# Shaping a minibinder for ATG12

The target is the ubiquitin-like protein ATG12 from *Plasmodiophora brassicae*.

Target sequence: MESSSGSAPGKVVIHLRAGPNADILRKAKYQVDRSAPFSVVQRLLRSLLHLEPKDNLFVYCSAAFCPTPDAVVGDLFDCFAVNNELPVHYCRADAWG

Starting binder: SNMRERALDAGINLILTELAKFSRRGARRAMRAALRRDFPGLSDKEVEEVVEELLKIWENVYG

The two are predicted to dock like this:
Amino acid sequence: MESSSGSAPGKVVIHLRAGPNADILRKAKYQVDRSAPFSVVQRLLRSLLHLEPKDNLFVYCSAAFCPTPDAVVGDLFDCFAVNNELPVHYCRADAWG
Amino acid sequence: SNMRERALDAGINLILTELAKFSRRGARRAMRAALRRDFPGLSDKEVEEVVEELLKIWENVYG
Repeated sequence: MESSSGSAPGKVVIHLRAGPNADILRKAKYQVDRSAPFSVVQRLLRSLLHLEPKDNLFVYCSAAFCPTPDAVVGDLFDCFAVNNELPVHYCRADAWG
Repeated sequence: SNMRERALDAGINLILTELAKFSRRGARRAMRAALRRDFPGLSDKEVEEVVEELLKIWENVYG
């Protein structure tokens, strides 16, 4: 039985969550192809936050895991999804200090 | 909240779900067509402004 809610076939919902000192997005949930590389999510975030190439951005799926740009979004979803959405956390500064 | 913001949101969704393998010219045409179809209250000028903003995002994501 397919347990998709709010997404089309072959796509997953990502939920972009602001970390410490990061701007909160007006729209935080997006559909992305399962086959997409994680770099698509990273570059989307940079656009939404109006970041310049020199600006830092940290993006992570769990407290200890920052996916590589080549990671497949569908694989990340299968490993880390909560309530049928992939939580993707972002922040501008190294805030765990 | 306003129609321009909703058009931008819809356009970003289109970029992510359908336009990954389009050419720049093809992506522009698809964006324009979708906005005219789904947001008929936008003027031609507003459509072109939103399309240009969307193209910057598309190019950053896939370029």

Every structure here is computed rather than measured, as is every verdict on whether a change strengthens, weakens or maintains binding.

## The binder's first helix

What happens on changing the binder's leucine 16 to asparagine, where the leucine rests against the target's Tyr30 and Leu44? The mutant greatly underperforms the starting design, our initial template, in silico. No reliable bound arrangement emerges, probably because a polar amide suits this greasy patch poorly.

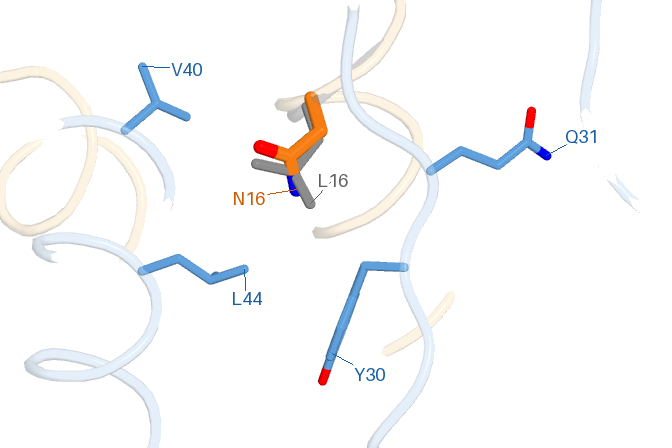
Leucine 16 to asparagine, overlaid on the template's pose, with the old side chain gray, the new one orange, and target residues including Tyr30 and Leu44 blue. The close-ups each come from a single predicted structure, whose polar contacts are dashed; a bond that most other predictions lack is treated as absent in the text.

How about aspartate 9 to glutamate together with tyrosine 62 to methionine? Asp9 forms a salt bridge with the target's Arg26 and leans on its Lys27, while Tyr62 grazes its Val40 and Arg43. In silico, the pair underperforms badly. The model cannot place the binder confidently, and this mutant cannot separate the two effects.

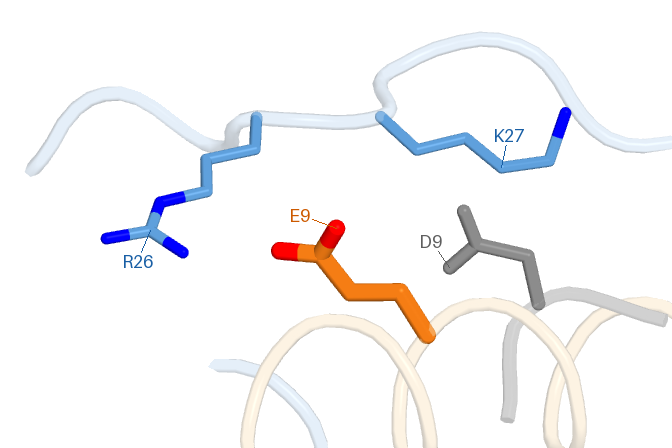
Aspartate 9 to glutamate, beside the target's Arg26 and Lys27.

What does isoleucine 12 to methionine do at a position that sits against the target's Tyr30? It underperforms the template by a wide margin in silico. Methionine keeps that contact and also reaches the target's Leu48, so the contacts do not explain the loss.

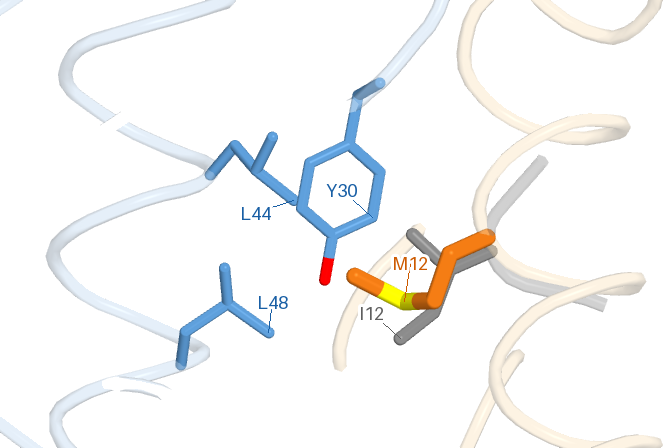
Isoleucine 12 to methionine, with the target's Tyr30, Leu44 and Leu48.

## The two ends of the interface

Given its faint contact with the target's Val40 and Arg43, can we change tyrosine 62 to leucine? This mutant heavily underperforms in silico. It has no dependable docking position, which suggests that hydrophobicity alone is insufficient here.

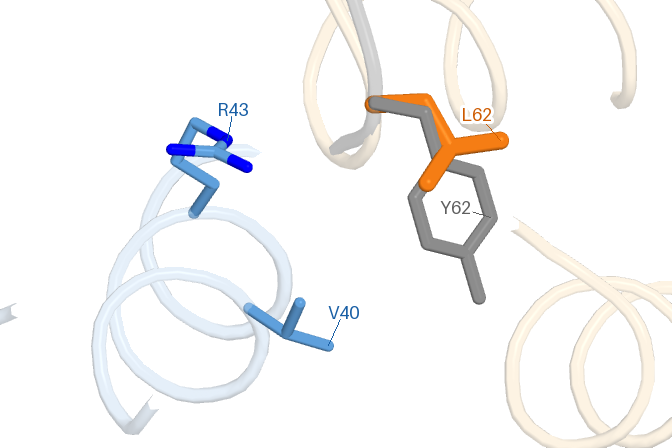
Tyrosine 62 to leucine, near the target's Val40 and Arg43.

And tyrosine 62 to phenylalanine, at the same lightly touching spot? It also underperforms in silico, though less severely. The new ring lies against the target's Val40. An aromatic ring seems to supply part of what tyrosine offers, with the hydroxyl perhaps supplying the rest.

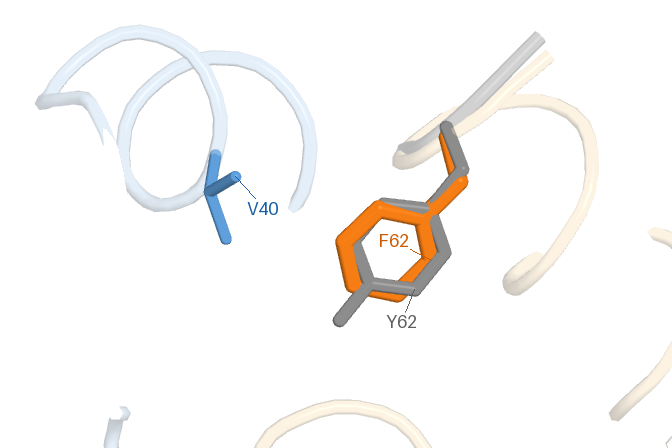
Tyrosine 62 to phenylalanine, beside the target's Val40.

What if glutamate 5 to phenylalanine accompanies tyrosine 62 to glutamine? Glu5 lies against the target's Arg26, and Tyr62 skims its Val40 and Arg43. The combination strongly underperforms in silico, yielding no trustworthy complex. Losing the ring at 62 is a plausible cause, although neither replacement is isolated.

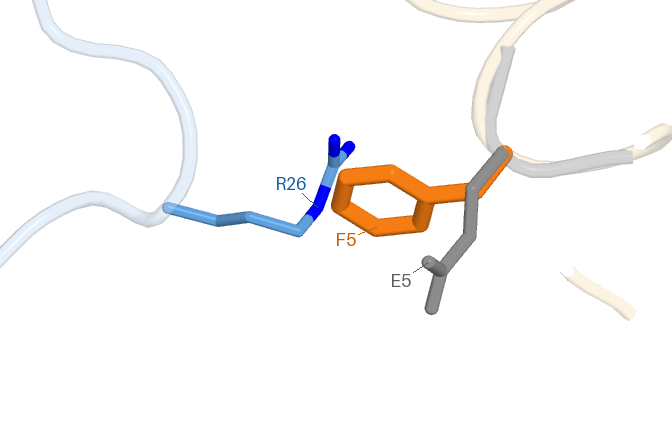
Glutamate 5 to phenylalanine, overlaid on the template's pose by the target's Arg26.

How does asparagine 60 to serine fare, given that the asparagine hydrogen-bonds to the target's Ser47 and the backbone of its Arg43? The mutant underperforms in silico. Serine only brushes those residues and is probably too short to maintain the bonds.

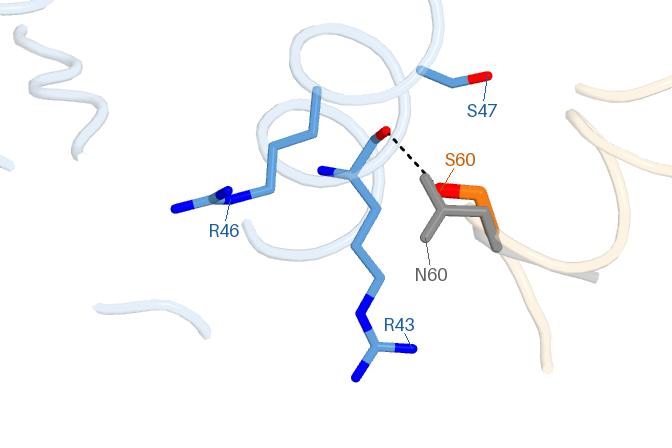
Asparagine 60 to serine, with the target's Arg43, Arg46 and Ser47.

## The target's loop at Arg26 and Lys27

What comes of pairing glutamate 5 to alanine with aspartate 9 to histidine? Both acids meet the target's Arg26, Asp9 through a salt bridge, and Asp9 also touches its Lys27. In silico the mutant roughly matches the template, which is kept.

Ala5 hardly reaches Arg26, while His9 contacts the target's Lys27 and Tyr30 and hydrogen-bonds to its Lys29 backbone. Elsewhere, the binder's Asn13 gains contact with Tyr30 and a hydrogen bond to the target's Gln31 backbone, and Leu16 reaches the target's Val32. These gains may offset the lost salt bridge.

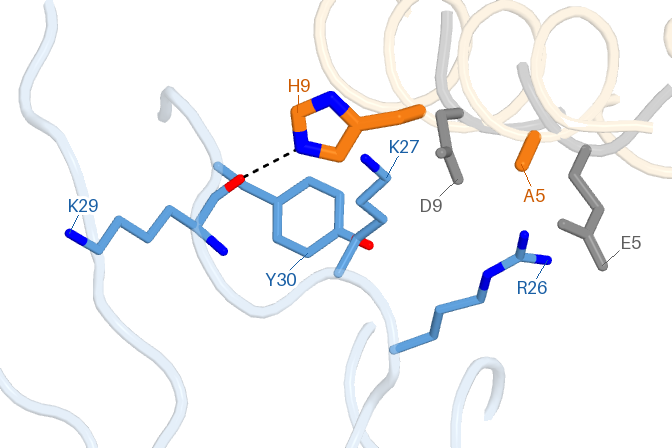
Glutamate 5 to alanine and aspartate 9 to histidine, with the target's Arg26, Lys27, Lys29 and Tyr30.

Does glutamate 5 to tyrosine matter, where the glutamate leans on the target's Arg26? The mutant performs about level with the template in silico and is not adopted. Tyrosine leans on the same arginine, suggesting that this contact does not require a negative charge.

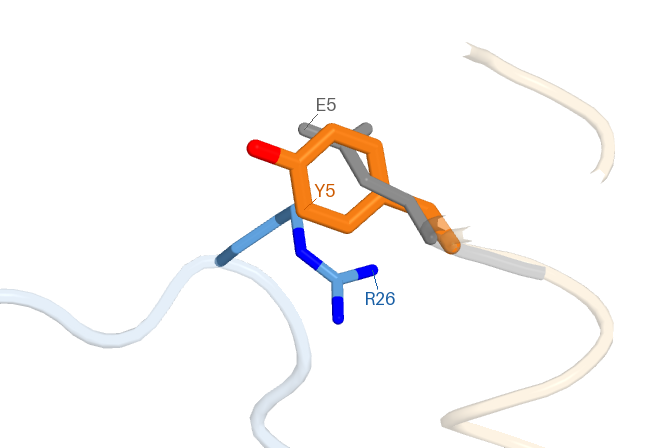
Glutamate 5 to tyrosine, next to the target's Arg26.

What about aspartate 9 to glutamate alone, at the position that pairs with the target's Arg26 and touches its Lys27? It underperforms sharply in silico. Glu9 still touches Lys27, but the salt bridge to Arg26 passes to the binder's Glu5. One extra methylene apparently spoils the geometry, which could also account for the earlier double mutant containing this replacement.

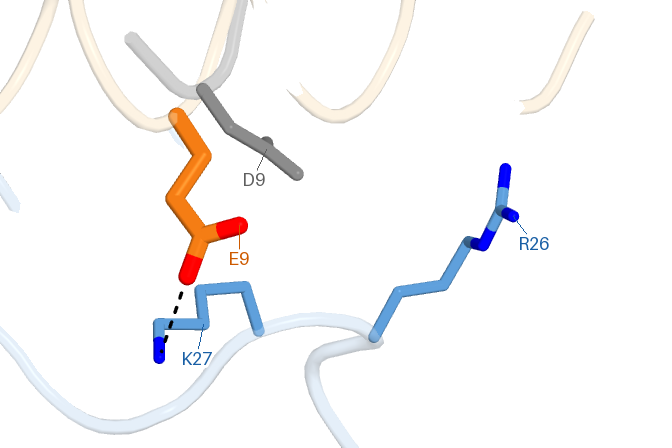
Aspartate 9 to glutamate, shown with the target's Arg26 and Lys27.

## The patch around the target's Leu44

The binder's Val61 nestles against the target's Val40, Arg43 and Leu44, so what follows from valine 61 to aspartate? In silico, the mutant greatly underperforms, with no convincing bound position. The cost of burying a charge beside two hydrophobic residues probably outweighs any attraction to the arginine.

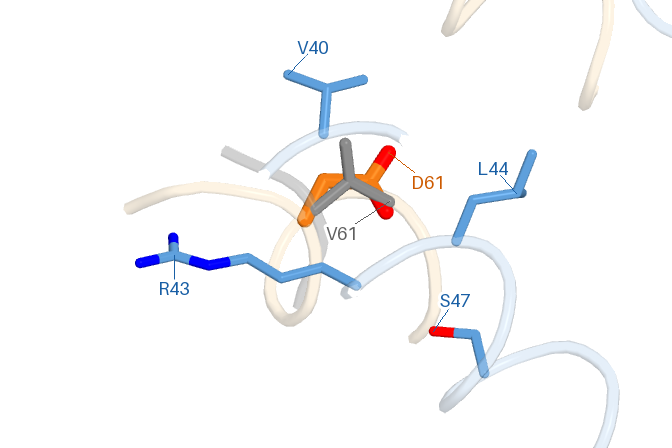
Valine 61 to aspartate, overlaid on the template's pose near the target's Val40, Arg43 and Leu44.

How does the site against the target's Tyr30 and Leu44 respond to leucine 16 to phenylalanine? The mutant underperforms severely in silico, and its placement is uncertain. Since a polar amide and a greasy ring both do badly, the site likely needs leucine's shape as well as its hydrophobicity.

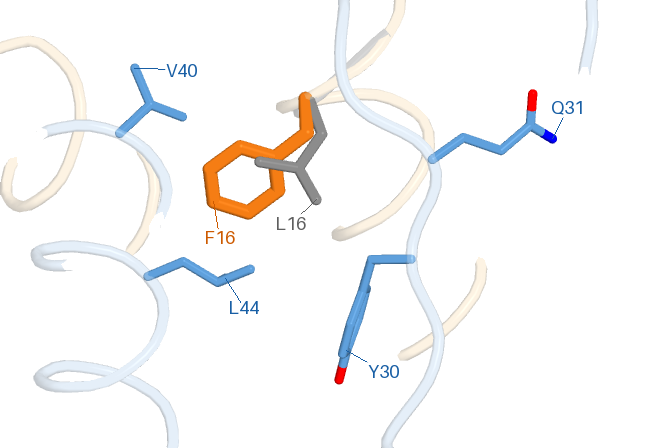
Leucine 16 to phenylalanine, overlaid on the template's pose near the target's Tyr30 and Leu44.

What does valine 61 to isoleucine bring to the contact with the target's Val40, Arg43 and Leu44? This mutant outperforms in silico and becomes the template. Isoleucine touches the same residues, and its extra carbon probably fills the space more snugly while preserving valine's branching.

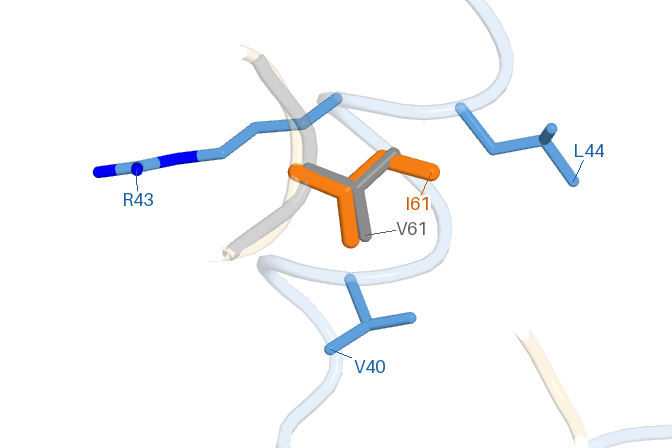
Valine 61 to isoleucine, among the target's Val40, Arg43 and Leu44.

Can asparagine 13 to phenylalanine be combined with leucine 16 to glutamine? Asn13 has no consistent partner, whereas Leu16 meets the target's Tyr30 and Leu44. The pair badly underperforms the new template in silico and cannot be positioned reliably. Losing Leu16 fits the earlier results, but Phe13 may contribute too.

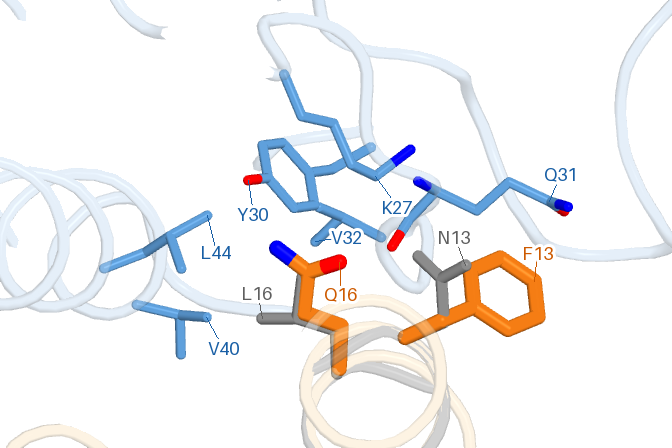
Asparagine 13 to phenylalanine and leucine 16 to glutamine, overlaid on the template's pose near the target's Tyr30, Gln31 and Leu44.

What is the effect of tyrosine 62 to glutamate, now that the tyrosine grazes only the target's Val40? The mutant underperforms by a large margin in silico, leaving the complex poorly defined. Every nonaromatic residue tried here accompanies a steep drop. Such slight contacts do not explain this, though the ring might support the binder's own fold.

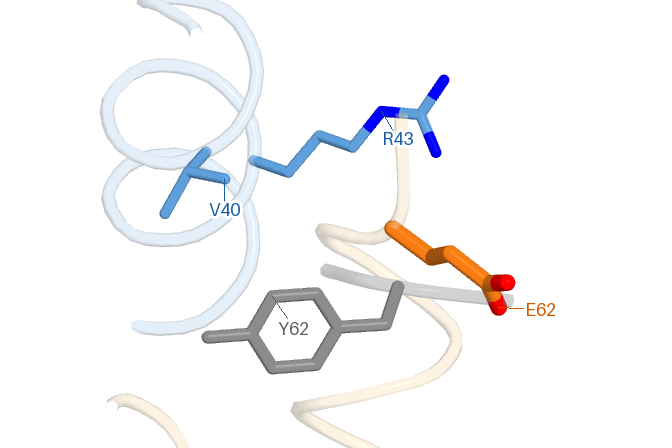
Tyrosine 62 to glutamate, overlaid on the template's pose by the target's Val40 and Arg43.

With no steady target contact at that position, how does asparagine 13 to lysine turn out? It heavily underperforms in silico, and no clear binding mode appears. Repulsion from the target's nearby Lys27 is one possible reason.

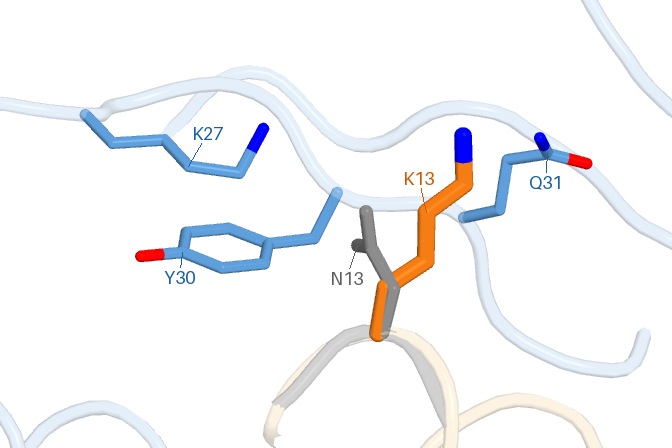
Asparagine 13 to lysine, overlaid on the template's pose near the target's Lys27, Tyr30 and Gln31.

Does isoleucine 61 to tyrosine suit the spot against the target's Val40, Arg43 and Leu44? In silico the mutant strongly underperforms, without a credible docked structure. The ring is probably too bulky for a space that accommodates valine and isoleucine.

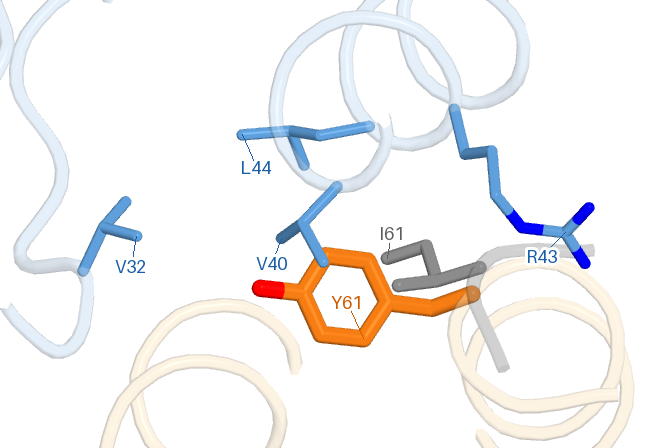
Isoleucine 61 to tyrosine, with the target's Val32, Val40, Arg43 and Leu44.

## The polar rim

What results from asparagine 60 to aspartate, where the amide hydrogen-bonds to the target's Ser47 and Arg43 backbone? The mutant outperforms in silico and takes over as template, carrying Ile61 with it. Asp60 hydrogen-bonds to Ser47 and presses against it, although the backbone bond disappears and the binder's Ile57 loses touch with Ser47. A negative charge may suit the neighborhood of the target's Arg43 and Arg46, even without a modelled salt bridge.

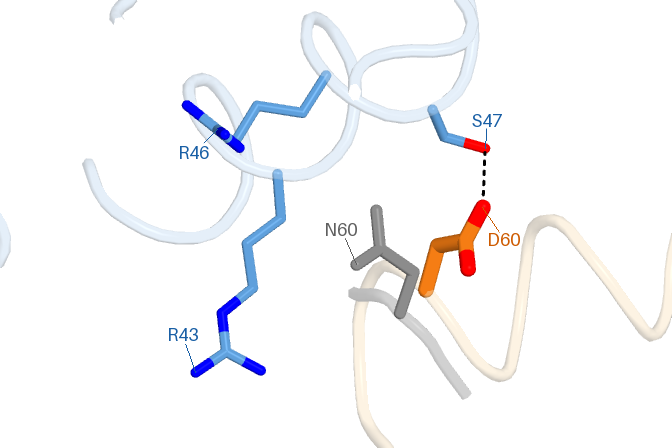
Asparagine 60 to aspartate, near the target's Arg43, Arg46 and Ser47.

How do glutamate 5 to aspartate and glycine 63 to methionine work together? Glu5 rests on the target's Arg26, and the backbone of Gly63 hydrogen-bonds to the target's Arg43. The pair outperforms the template in silico, and both replacements are kept. Asp5 still meets Arg26, while Met63 loses the hydrogen bond and only skims Arg43. These contacts leave the gain unexplained, and neither replacement can be credited alone.

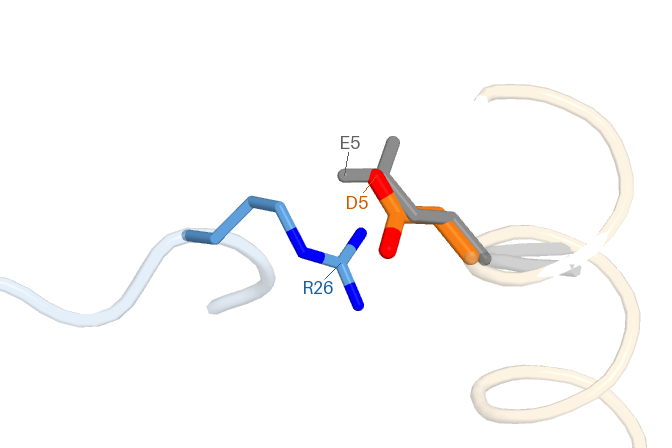
Glutamate 5 to aspartate, beside the target's Arg26.

## The whole interface

The best design combines valine 61 to isoleucine, asparagine 60 to aspartate, glutamate 5 to aspartate and glycine 63 to methionine. It far outperforms the starting binder in silico, and its interface is predicted with confidence.

Its sequence: SNMRDRALDAGINLILTELAKFSRRGARRAMRAALRRDFPGLSDKEVEEVVEELLKIWEDIYM

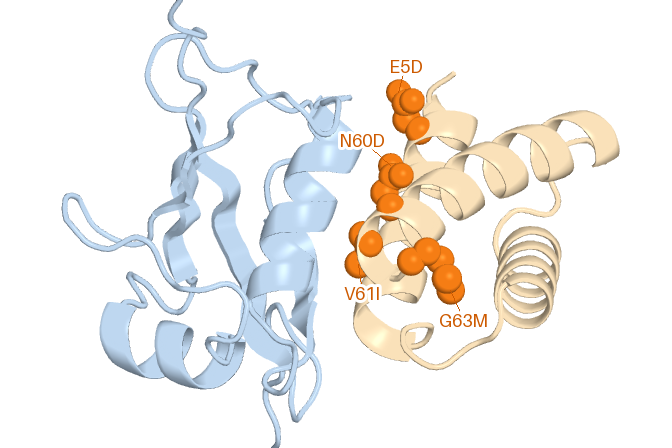
The final complex, with the target pale blue, the binder pale orange and the changed side chains as orange spheres.

For this target, the predictions favor a closely fitted aliphatic center: the binder's Ile12 and Leu16 against the target's Tyr30, with Leu16 also reaching Leu44, and Ile61 against the target's Val40, Arg43 and Leu44. They disfavor the polar and aromatic side chains tried at 16 and 61, and methionine at 12.

Around that center, they favor short acids on the binder, with Asp9 bridging to the target's Arg26 and Asp60 bonding to its Ser47. Glutamate at 9 and serine at 60 are best avoided, while position 5 is more forgiving. In the final model, the binder's Asn13 bonds to the target's Gln31 backbone, and its untested Thr17 touches the target's Lys11 and Gln31. The predictions also favor keeping Asn13 and Tyr62, even though their starting contacts make them look dispensable.